Substitutions in a nanobody against the pilus assembly protein PilP

The surface we are concerned with is a patch of strands and connecting loops, lying mostly toward the C-terminal end of the target sequence. It offers small hydrophobic side chains, several charged ones and stretches of accessible backbone. The target was the pilus assembly protein PilP from Rhodobacterales, possibly just one domain of it, and the binder was a nanobody of 124 residues. Every binding verdict here came from scoring the interface in a predicted structure, so neither structures nor outcomes were measured.

Target sequence: MTVESEPMTDETNPEVAATEAGKADLGETLLLGLIDAPDGPRAMLRFTDGDIETVAPGTYTREGEVVAIDETQVVIARGDGALVLKMPTG

Starting nanobody: QVKLEESGGGLVQAGGSLRLSCAASERISDPSYVAWFRQAPGAEREFVAVISLRGGTTYYADSVKGRFTISRDNAKVTVYLQMNNLKREDTAVYFCAVIPTDSPDPGTYVQFYWGQGTQVTVSS

In silico complex, binder last:
């Protein structure tokens, strides 16, 4: 596990790219990873505008409220239903 | 085609308790979640609690943590919501919902299967 700061800061900032031009037309929110944290499950989501957030059950997001995270999926309540996110295959 | 029937609602004094039941008209054959939502007059429907039918994992809205308990009967397809220490702000129609999660596709929007709702009224 190595985290190092490079002296040259080029190429580096997906955050900066994601926050500047607003050109993240991803079509749909994606589940990037499931995280087994000591105080409960977490999930990493990438939203349609390119923002990436780590969420827990109870987190409100632009897609709705996260109501469940298990080993394979995240359930986000929205309107009369839910967005069910699973790890992409392939 | 699955029909859900809620029961157990009614009038109760503040500080009292009620237990709601949600029974499915037929067996839910796939891994699913069952949730309770509520809607007060003039408000949007709000999440209350959810339980996984497979693993029994539960989650609660902050407003009800420590007072409400969601549970299931493993011998029947029935889910309960035990509501203790009820407050006036808990007055609402309570809806049971099944969240199907059997699609293989990542990023699927699913409609809930909804019950008709049961009224809970908390008086002083």
């Amino acid at each position: 596990m190595t985290v190092e700061s490079e002296p040259m800061t080029d190429e580096t900032n997906p955050e900066v790219a994601a926050t500047e031009a607003g050109k993240a037309d991803l079509g749909e929110t994606l589940l990037l990873g499931l995280i087994d944290a000591p105080d409960g499950p977490r999930a990493m989501l990438r939203f349609t505008d390119g923002d990436i957030e780590t969420v827990a059950p109870g987190t409100y997001t632009r897609e709705g409220e996260v109501v469940a995270i298990d080993e394979t999926q995240v359930v986000i309540a929205r309107g009369d239903g839910a967005l069910v996110l699973k790890m992409p295959t392939g | 085609q699955v029909k859900l029937e809620e029961s157990g609602g009614g009038l109760v004094q503040a500080g009292g308790s009620l237990r709601l039941s949600c029974a499915a008209s037929e067996r839910i054959s796939d891994p699913s979640y069952v949730a309770w939502f509520r809607q007060a007059p003039g408000a949007e429907r709000e999440f209350v609690a959810v339980i996984s039918l497979r693993g029994g994992t539960t989650y609660y809205a902050d407003s009800v943590k420590g007072r409400f308990t969601i549970s299931r009967d493993n011998a029947k397809v029935t889910v309960y919501l035990q509501m203790n220490n009820l407050k006036r702000e808990d007055t609402a129609v309570y809806f049971c919902a099944v969240i199907p999660t059997d699609s293989p596709d990542p990023g699927t929007y699913v409609q809930f299967y909804w019950g008709q709702g049961t009224q809970v009224t908390v008086s002083s």

Residues are numbered sequentially along each chain, not by an antibody scheme. In the starting model, the nanobody's long CDR3 loop ran along target residues D80 to K86, making hydrogen bonds through its backbone. Y33 in CDR1 reached target A68, D70 and V75, while V50 and Y59 in CDR2 met target V67. The framework took part too: F37 touched target A77, F47 touched target E65 and V67, and R45 and W114 held target D80. Each mutant was made from the best design so far and compared with it.

Mutant 1. P106Y, in CDR3, left computed binding about where it was. The proline had rested against target P88, and the tyrosine lay against target K86 instead. One contact apparently stood in for the other, and we stayed with the starting design.

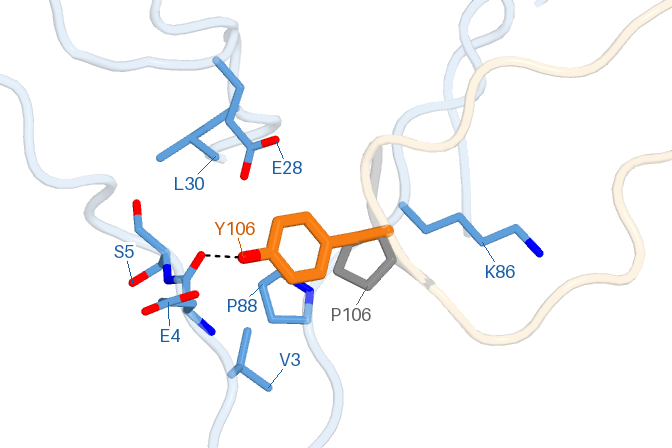
P106Y is shown with the old side chain in gray, the new one in orange and target residues, including K86 and P88, in blue. Only one of the repeated predictions is pictured each time, with dashes for its possible hydrogen bonds; only those that persist from model to model count as bonds in the text.

Mutant 2. D102L, also in CDR3, was computed to be unfavorable. The aspartate had only grazed target K86, and the leucine found no lasting partner. The nanobody's Y33 gained a hydrogen bond to target Q73, but its T101 lost side-chain packing with target Q73 and V84. Perhaps the aspartate helped position its neighbor, or its negative charge suited the nearby lysine. D102 stayed.

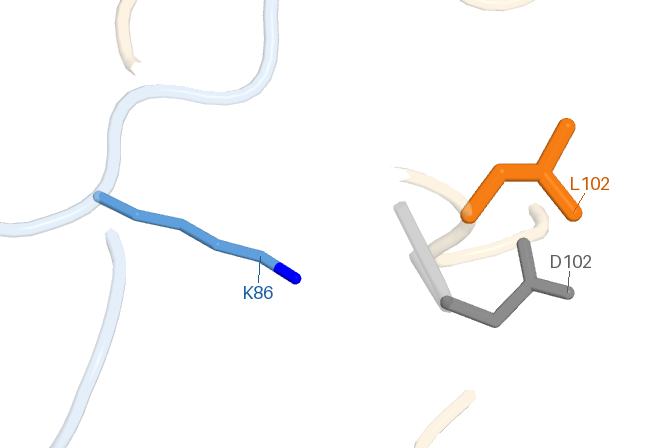
D102L is shown beside target K86.

Mutant 3. With Y33I in CDR1 and F112K in CDR3, computed binding went down sharply. Y33 had covered target A68 and V75 and hydrogen-bonded to target D70. F112 had lain across target D80, G81 and A82, with a backbone hydrogen bond to D80. Once both rings were gone, the nanobody could not be placed reliably on the target, so there were no new contacts to read and no way to divide the blame. The pair was dropped.

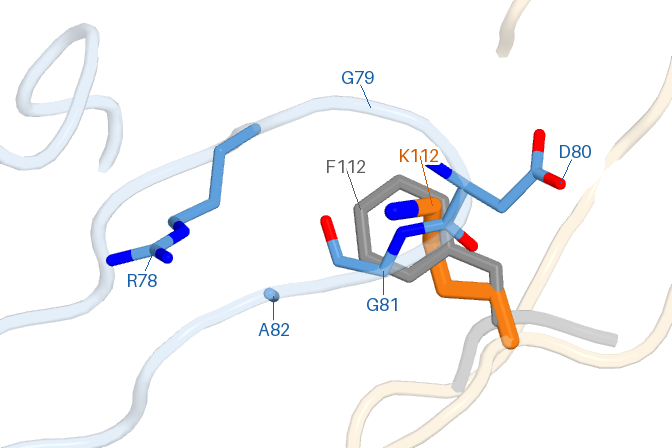
F112K is shown with target residues R78 through A82.

Mutant 4. Y33T, Y59W, V110A and F112S together were far inferior by the score. Besides the rings at 33 and 112, this changed Y59, which had touched target P57, G58 and V67, and V110, which had contacted target A82 through both side chain and backbone. Again the model settled on no trustworthy arrangement. Three of the substitutions shrank interface side chains, a plausible cost, but none could be singled out and none was kept.

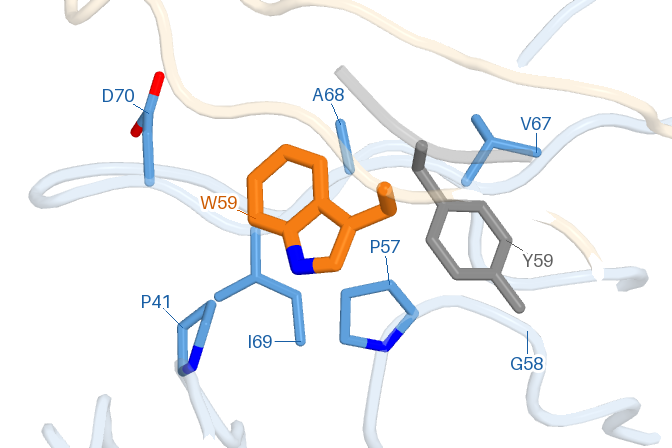
Y59W is shown near target P57, G58 and V67.

Mutant 5. Y33A by itself was expected to be a much weaker binder. Alanine has neither a ring to cover target A68 and V75 nor a hydroxyl to offer target D70, and the predicted binding position again became uncertain. Losing this tyrosine could therefore have been enough to explain the previous two results, though that did not clear their other substitutions. Y33 was retained.

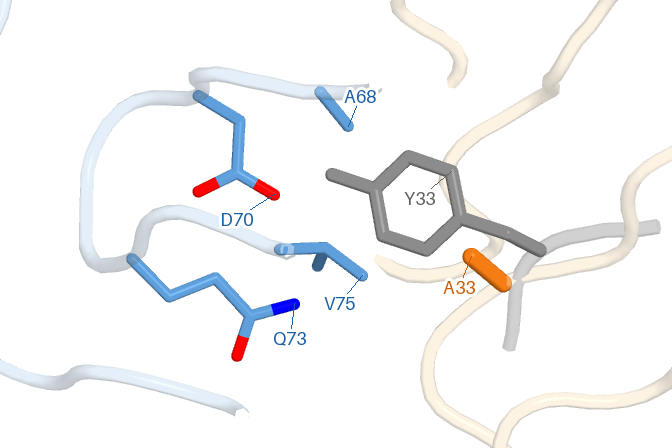
Y33A is shown with target A68, D70, Q73 and V75.

Mutant 6. P31S in CDR1, combined with Y109R in CDR3, was superior by the score. Neither residue at 31 made a persistent contact. Y109 had lain along target R78, G81 and A82 and hydrogen-bonded to the backbone of R78 and G81. The arginine instead formed a salt bridge with target E63 and leaned on target L83, although it came close to the like charge of target R78. The gain might have come from that salt bridge or from freeing CDR1 of a proline. Both substitutions went forward in the new best design so far.

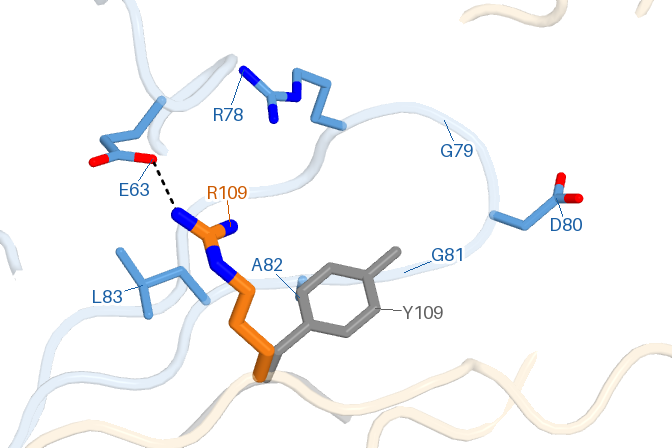
Y109R is shown among target E63, R78, G81, A82 and L83.

Mutant 7. S31T made no appreciable difference to computed binding. The serine had no regular partner, and the threonine merely brushed target Q73. An extra methyl group at the fringe of the interface probably buried too little to matter, and S31 remained.

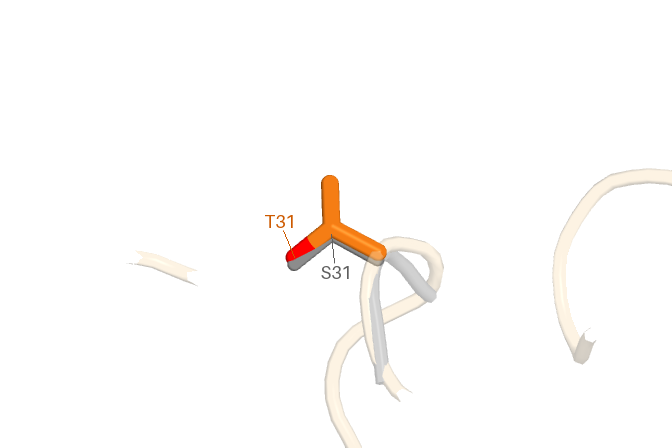
S31T is shown, with no target residue close enough to be drawn.

Mutant 8. Y33R was computed to be strongly unfavorable. Its contacts looked attractive: a salt bridge with target D70, a hydrogen bond to target Q73 and continued contact with target V75. But the tyrosine's packing against target A68 and Q73 disappeared, as did the backbone hydrogen bond from the nanobody's T101 to target K86. The likely lesson is that this site needed a flat ring as well as a polar tip, and a flexible charged chain could not supply both. We kept the tyrosine.

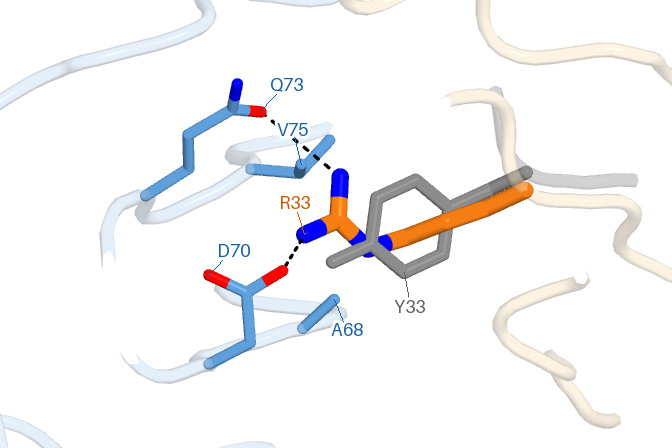
Y33R is shown facing target A68, D70, Q73 and V75.

Mutant 9. Computed binding went up with G107A, in CDR3. The glycine had made only glancing contact with target V84 and L85, whereas the alanine settled against target E28, in a loop distant in sequence. The added methyl group probably filled a small gap, and since alanine restricts the backbone more than glycine does, it may also have steadied CDR3. This mutant became the best design so far.

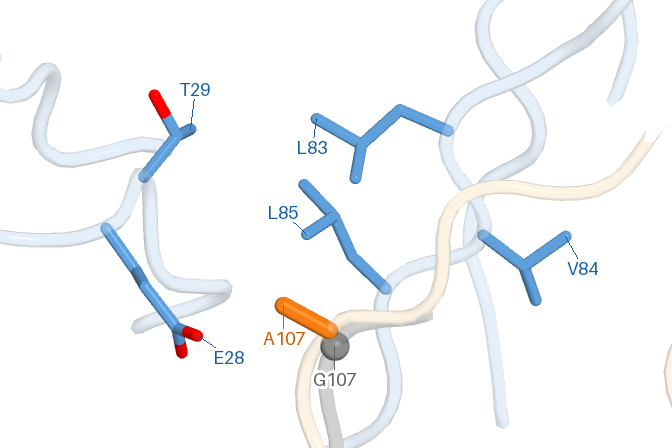
G107A is shown with target E28, T29, V84 and L85.

Mutant 10. V50I and Y59H in CDR2, with R109Y and F112L in CDR3, gave a design expected to be a stronger binder. The longer isoleucine made solid contact with target V67, which the valine had only skimmed. Y59 by now touched just target P57, and histidine added contact with target V67 and a hydrogen bond to the backbone of target G58. The restored Y109 gave up the salt bridge to target E63 and recovered its contacts with target R78, G81 and A82. L112 touched only target G81, losing the phenylalanine's backbone hydrogen bond to target D80, while the nanobody's F47 picked up target E65. A closer fit around target V67 may have helped, but the credit belonged to the set, and all four were carried forward.

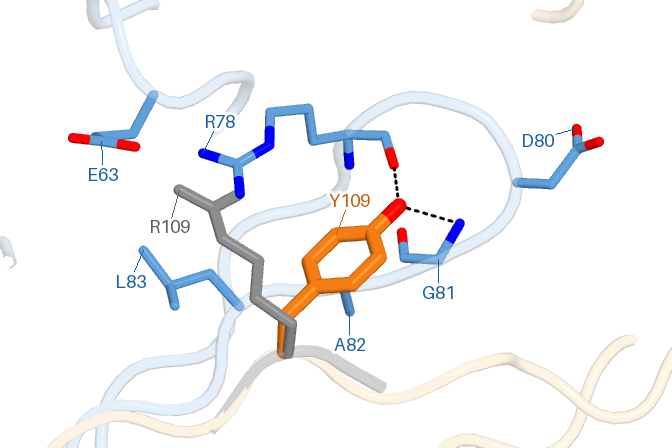
R109Y is shown with target E63, R78, G81, A82 and L83.

Mutant 11. I99Y, at the start of CDR3, was inferior by the score, and by a wide margin. Isoleucine had touched target V75, and tyrosine reached target V67 and A82 as well. Around it, the nanobody's L112 gained contact with target D80, but F37 lost target A77, V110 lost target V84, and T101 lost its hydrogen bond to target Q73. The ring was probably too large for this central position and pushed its neighbors off the surface. I99 stayed.

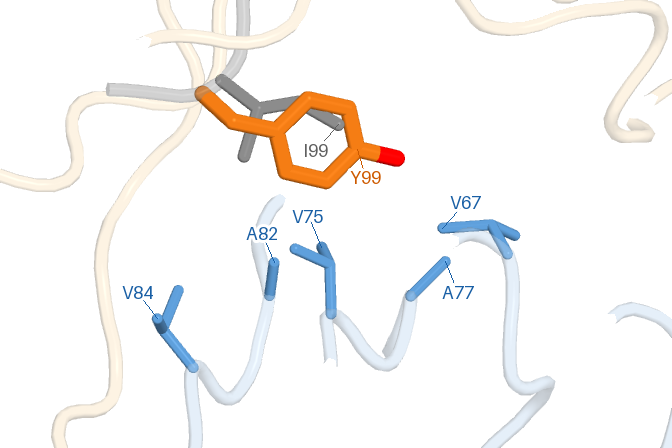
I99Y is shown among target V67, V75, A77, A82 and V84.

Mutant 12. D105Y, in CDR3, was computed to be neutral. Aspartate and tyrosine alike made only faint contact with target K86. Such different side chains giving the same result suggested that this position faced mostly solvent, and the substitution was not adopted.

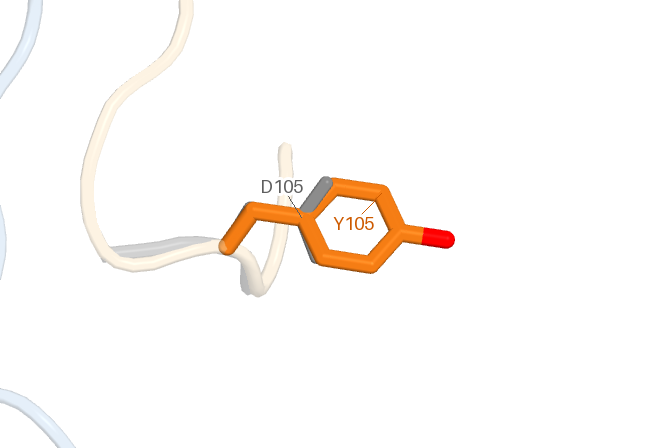
D105Y is shown without target residues, as none lies near enough to be drawn.

Mutant 13. Y33R in CDR1, with T101W, D102Q and L112N in CDR3, sent computed binding steeply down. R33 again paired with target D70 and left target A68. W101 shifted toward target T72 and Q73, abandoning the threonine's hold on target V84 and K86, and neither Q102 nor N112 kept a stable contact. Despite some new packing elsewhere, the nanobody also lost the R45 salt bridge to target D80 and the H59 hydrogen bond to target G58. Since Y33R had been very costly alone, little could be concluded about the other three. All were discarded.

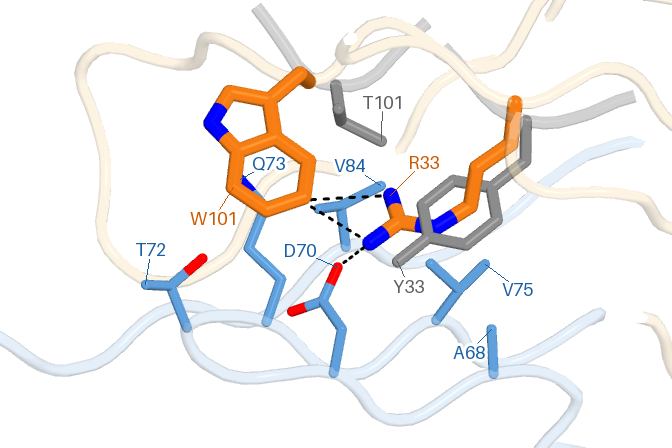
Y33R and T101W are shown with target A68, D70, T72, Q73, V75 and V84.

Mutant 14. I50V with Y109R was about level by the score. Valine loosened the contact with target V67, arginine again exchanged the tyrosine's contacts for target E63 and L83, and the nanobody's L112 gained target A82. These substitutions undid half of mutant 10 at no clear cost, which suggested that the other half, H59 and L112, accounted for much of that gain. Position 109 seemed to accept either residue, unless the two changes here offset each other. I50 and Y109 remained.

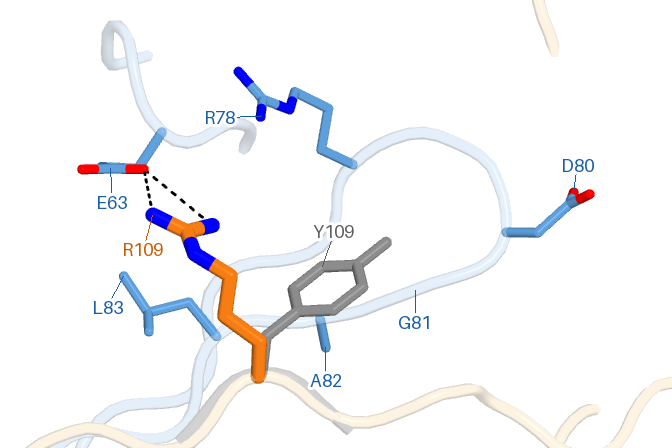
Y109R is shown near target E63, R78 and L83.

Mutant 15. L112Y was expected to be a weaker binder. Where leucine had touched only target G81, tyrosine spread over target D80, G81 and A82 and hydrogen-bonded to the backbone of D80 and G81. The nanobody's I99 also gained target A82, but W114 lost both its hydrogen bond and its packing with target D80, and V110 lost target V84. Phenylalanine had coexisted with those W114 contacts in the starting design, so the added hydroxyl, rather than the ring alone, may have caused the displacement. We kept leucine.

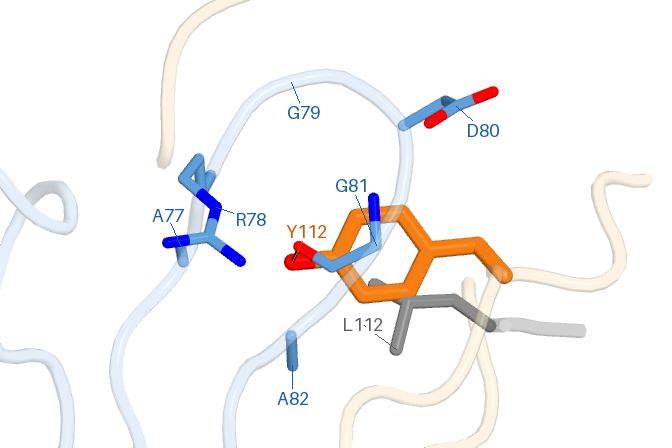
L112Y is shown with target residues A77 through A82.

Mutant 16. With S31H, computed binding was essentially unchanged. The serine's marginal contact with target Q73 vanished, and the histidine found nothing in its place. The nanobody's V110 also slipped from target V84, with no evident penalty. Position 31 again behaved as a peripheral site, and serine stayed.

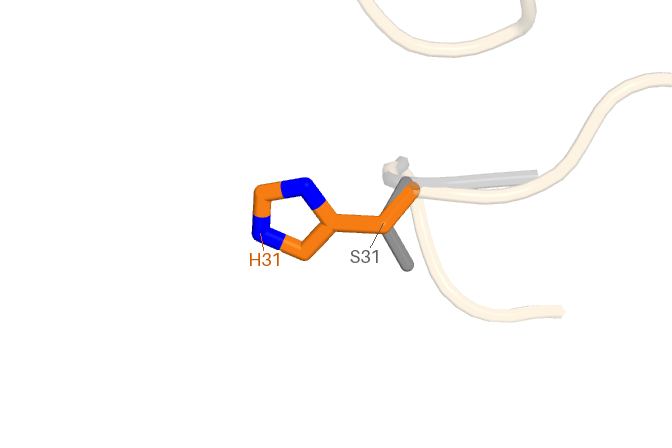
S31H is shown, with no target residue in drawing range.

Mutant 17. S103W, P106Q, A107T and V110M, all in CDR3, were together computed to be unfavorable. Positions 103 and 106 kept their backbone hydrogen bonds to target K86, and Q106 added contact with target P88. T107 held target E28, reached target L85 and hydrogen-bonded to the backbone of target T29. M110 kept its backbone bond to target A82 but lost the valine's side-chain fit against target A82 and V84. That loss may have mattered, but with further contacts gained elsewhere, the contacts did not fully explain the decline. The set was not kept.

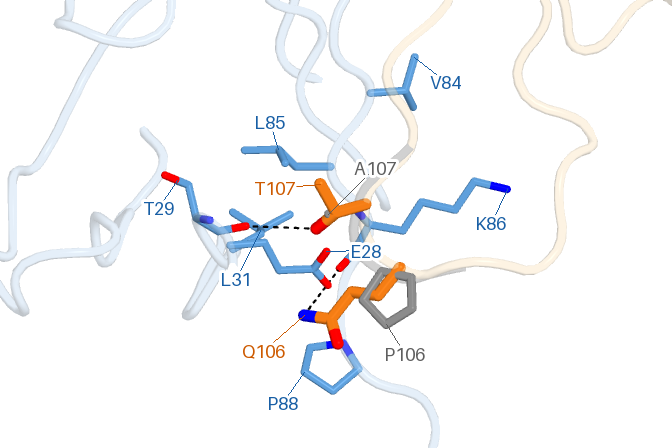
P106Q and A107T are shown with target E28, T29, L85, K86 and P88.

The best design overall was mutant 10, which differed from the start by P31S, V50I, Y59H, G107A and F112L. It was far superior to the starting nanobody by the score, and its interface was predicted with confidence.

Final nanobody: QVKLEESGGGLVQAGGSLRLSCAASERISDSSYVAWFRQAPGAEREFVAIISLRGGTTHYADSVKGRFTISRDNAKVTVYLQMNNLKREDTAVYFCAVIPTDSPDPATYVQLYWGQGTQVTVSS

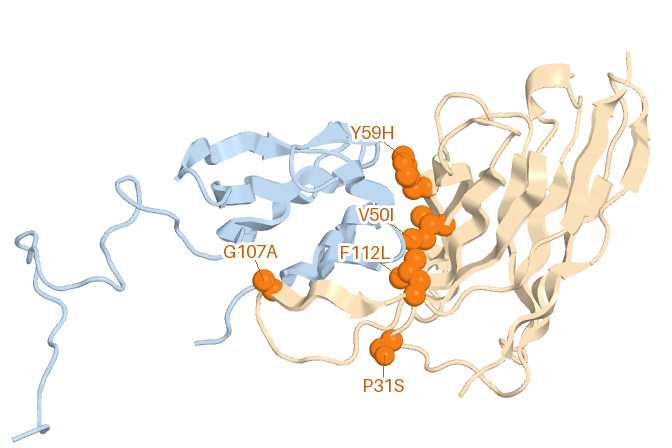
The whole final complex is shown with the target in pale blue, the nanobody in pale orange and the side chains that differ from the start as orange spheres.

So what did this target want from a binder? Above all, the predictions favored tyrosine at nanobody position 33, with its ring over target A68 and V75 and its hydroxyl on target D70. They favored a CDR3 whose backbone bonded to target A82, V84 and K86, with compact side chains at I99, T101 and V110, aspartate at 102 and a small alanine at 107 against target E28. The preferred design covered target V67 with F47, I50 and H59, and its leucine at 112 left R45 and W114 holding target D80. Position 109 appeared to suit either tyrosine or arginine, and the single substitutions tried at 31, 105 and 106 changed little.

The predictions argued against replacing Y33, even with a residue offering a salt bridge, against leucine at 102, and against tyrosine at 99 or 112. On this surface, a side chain that gained contacts for itself while dislodging those of its neighbors was generally computed to be a poor trade.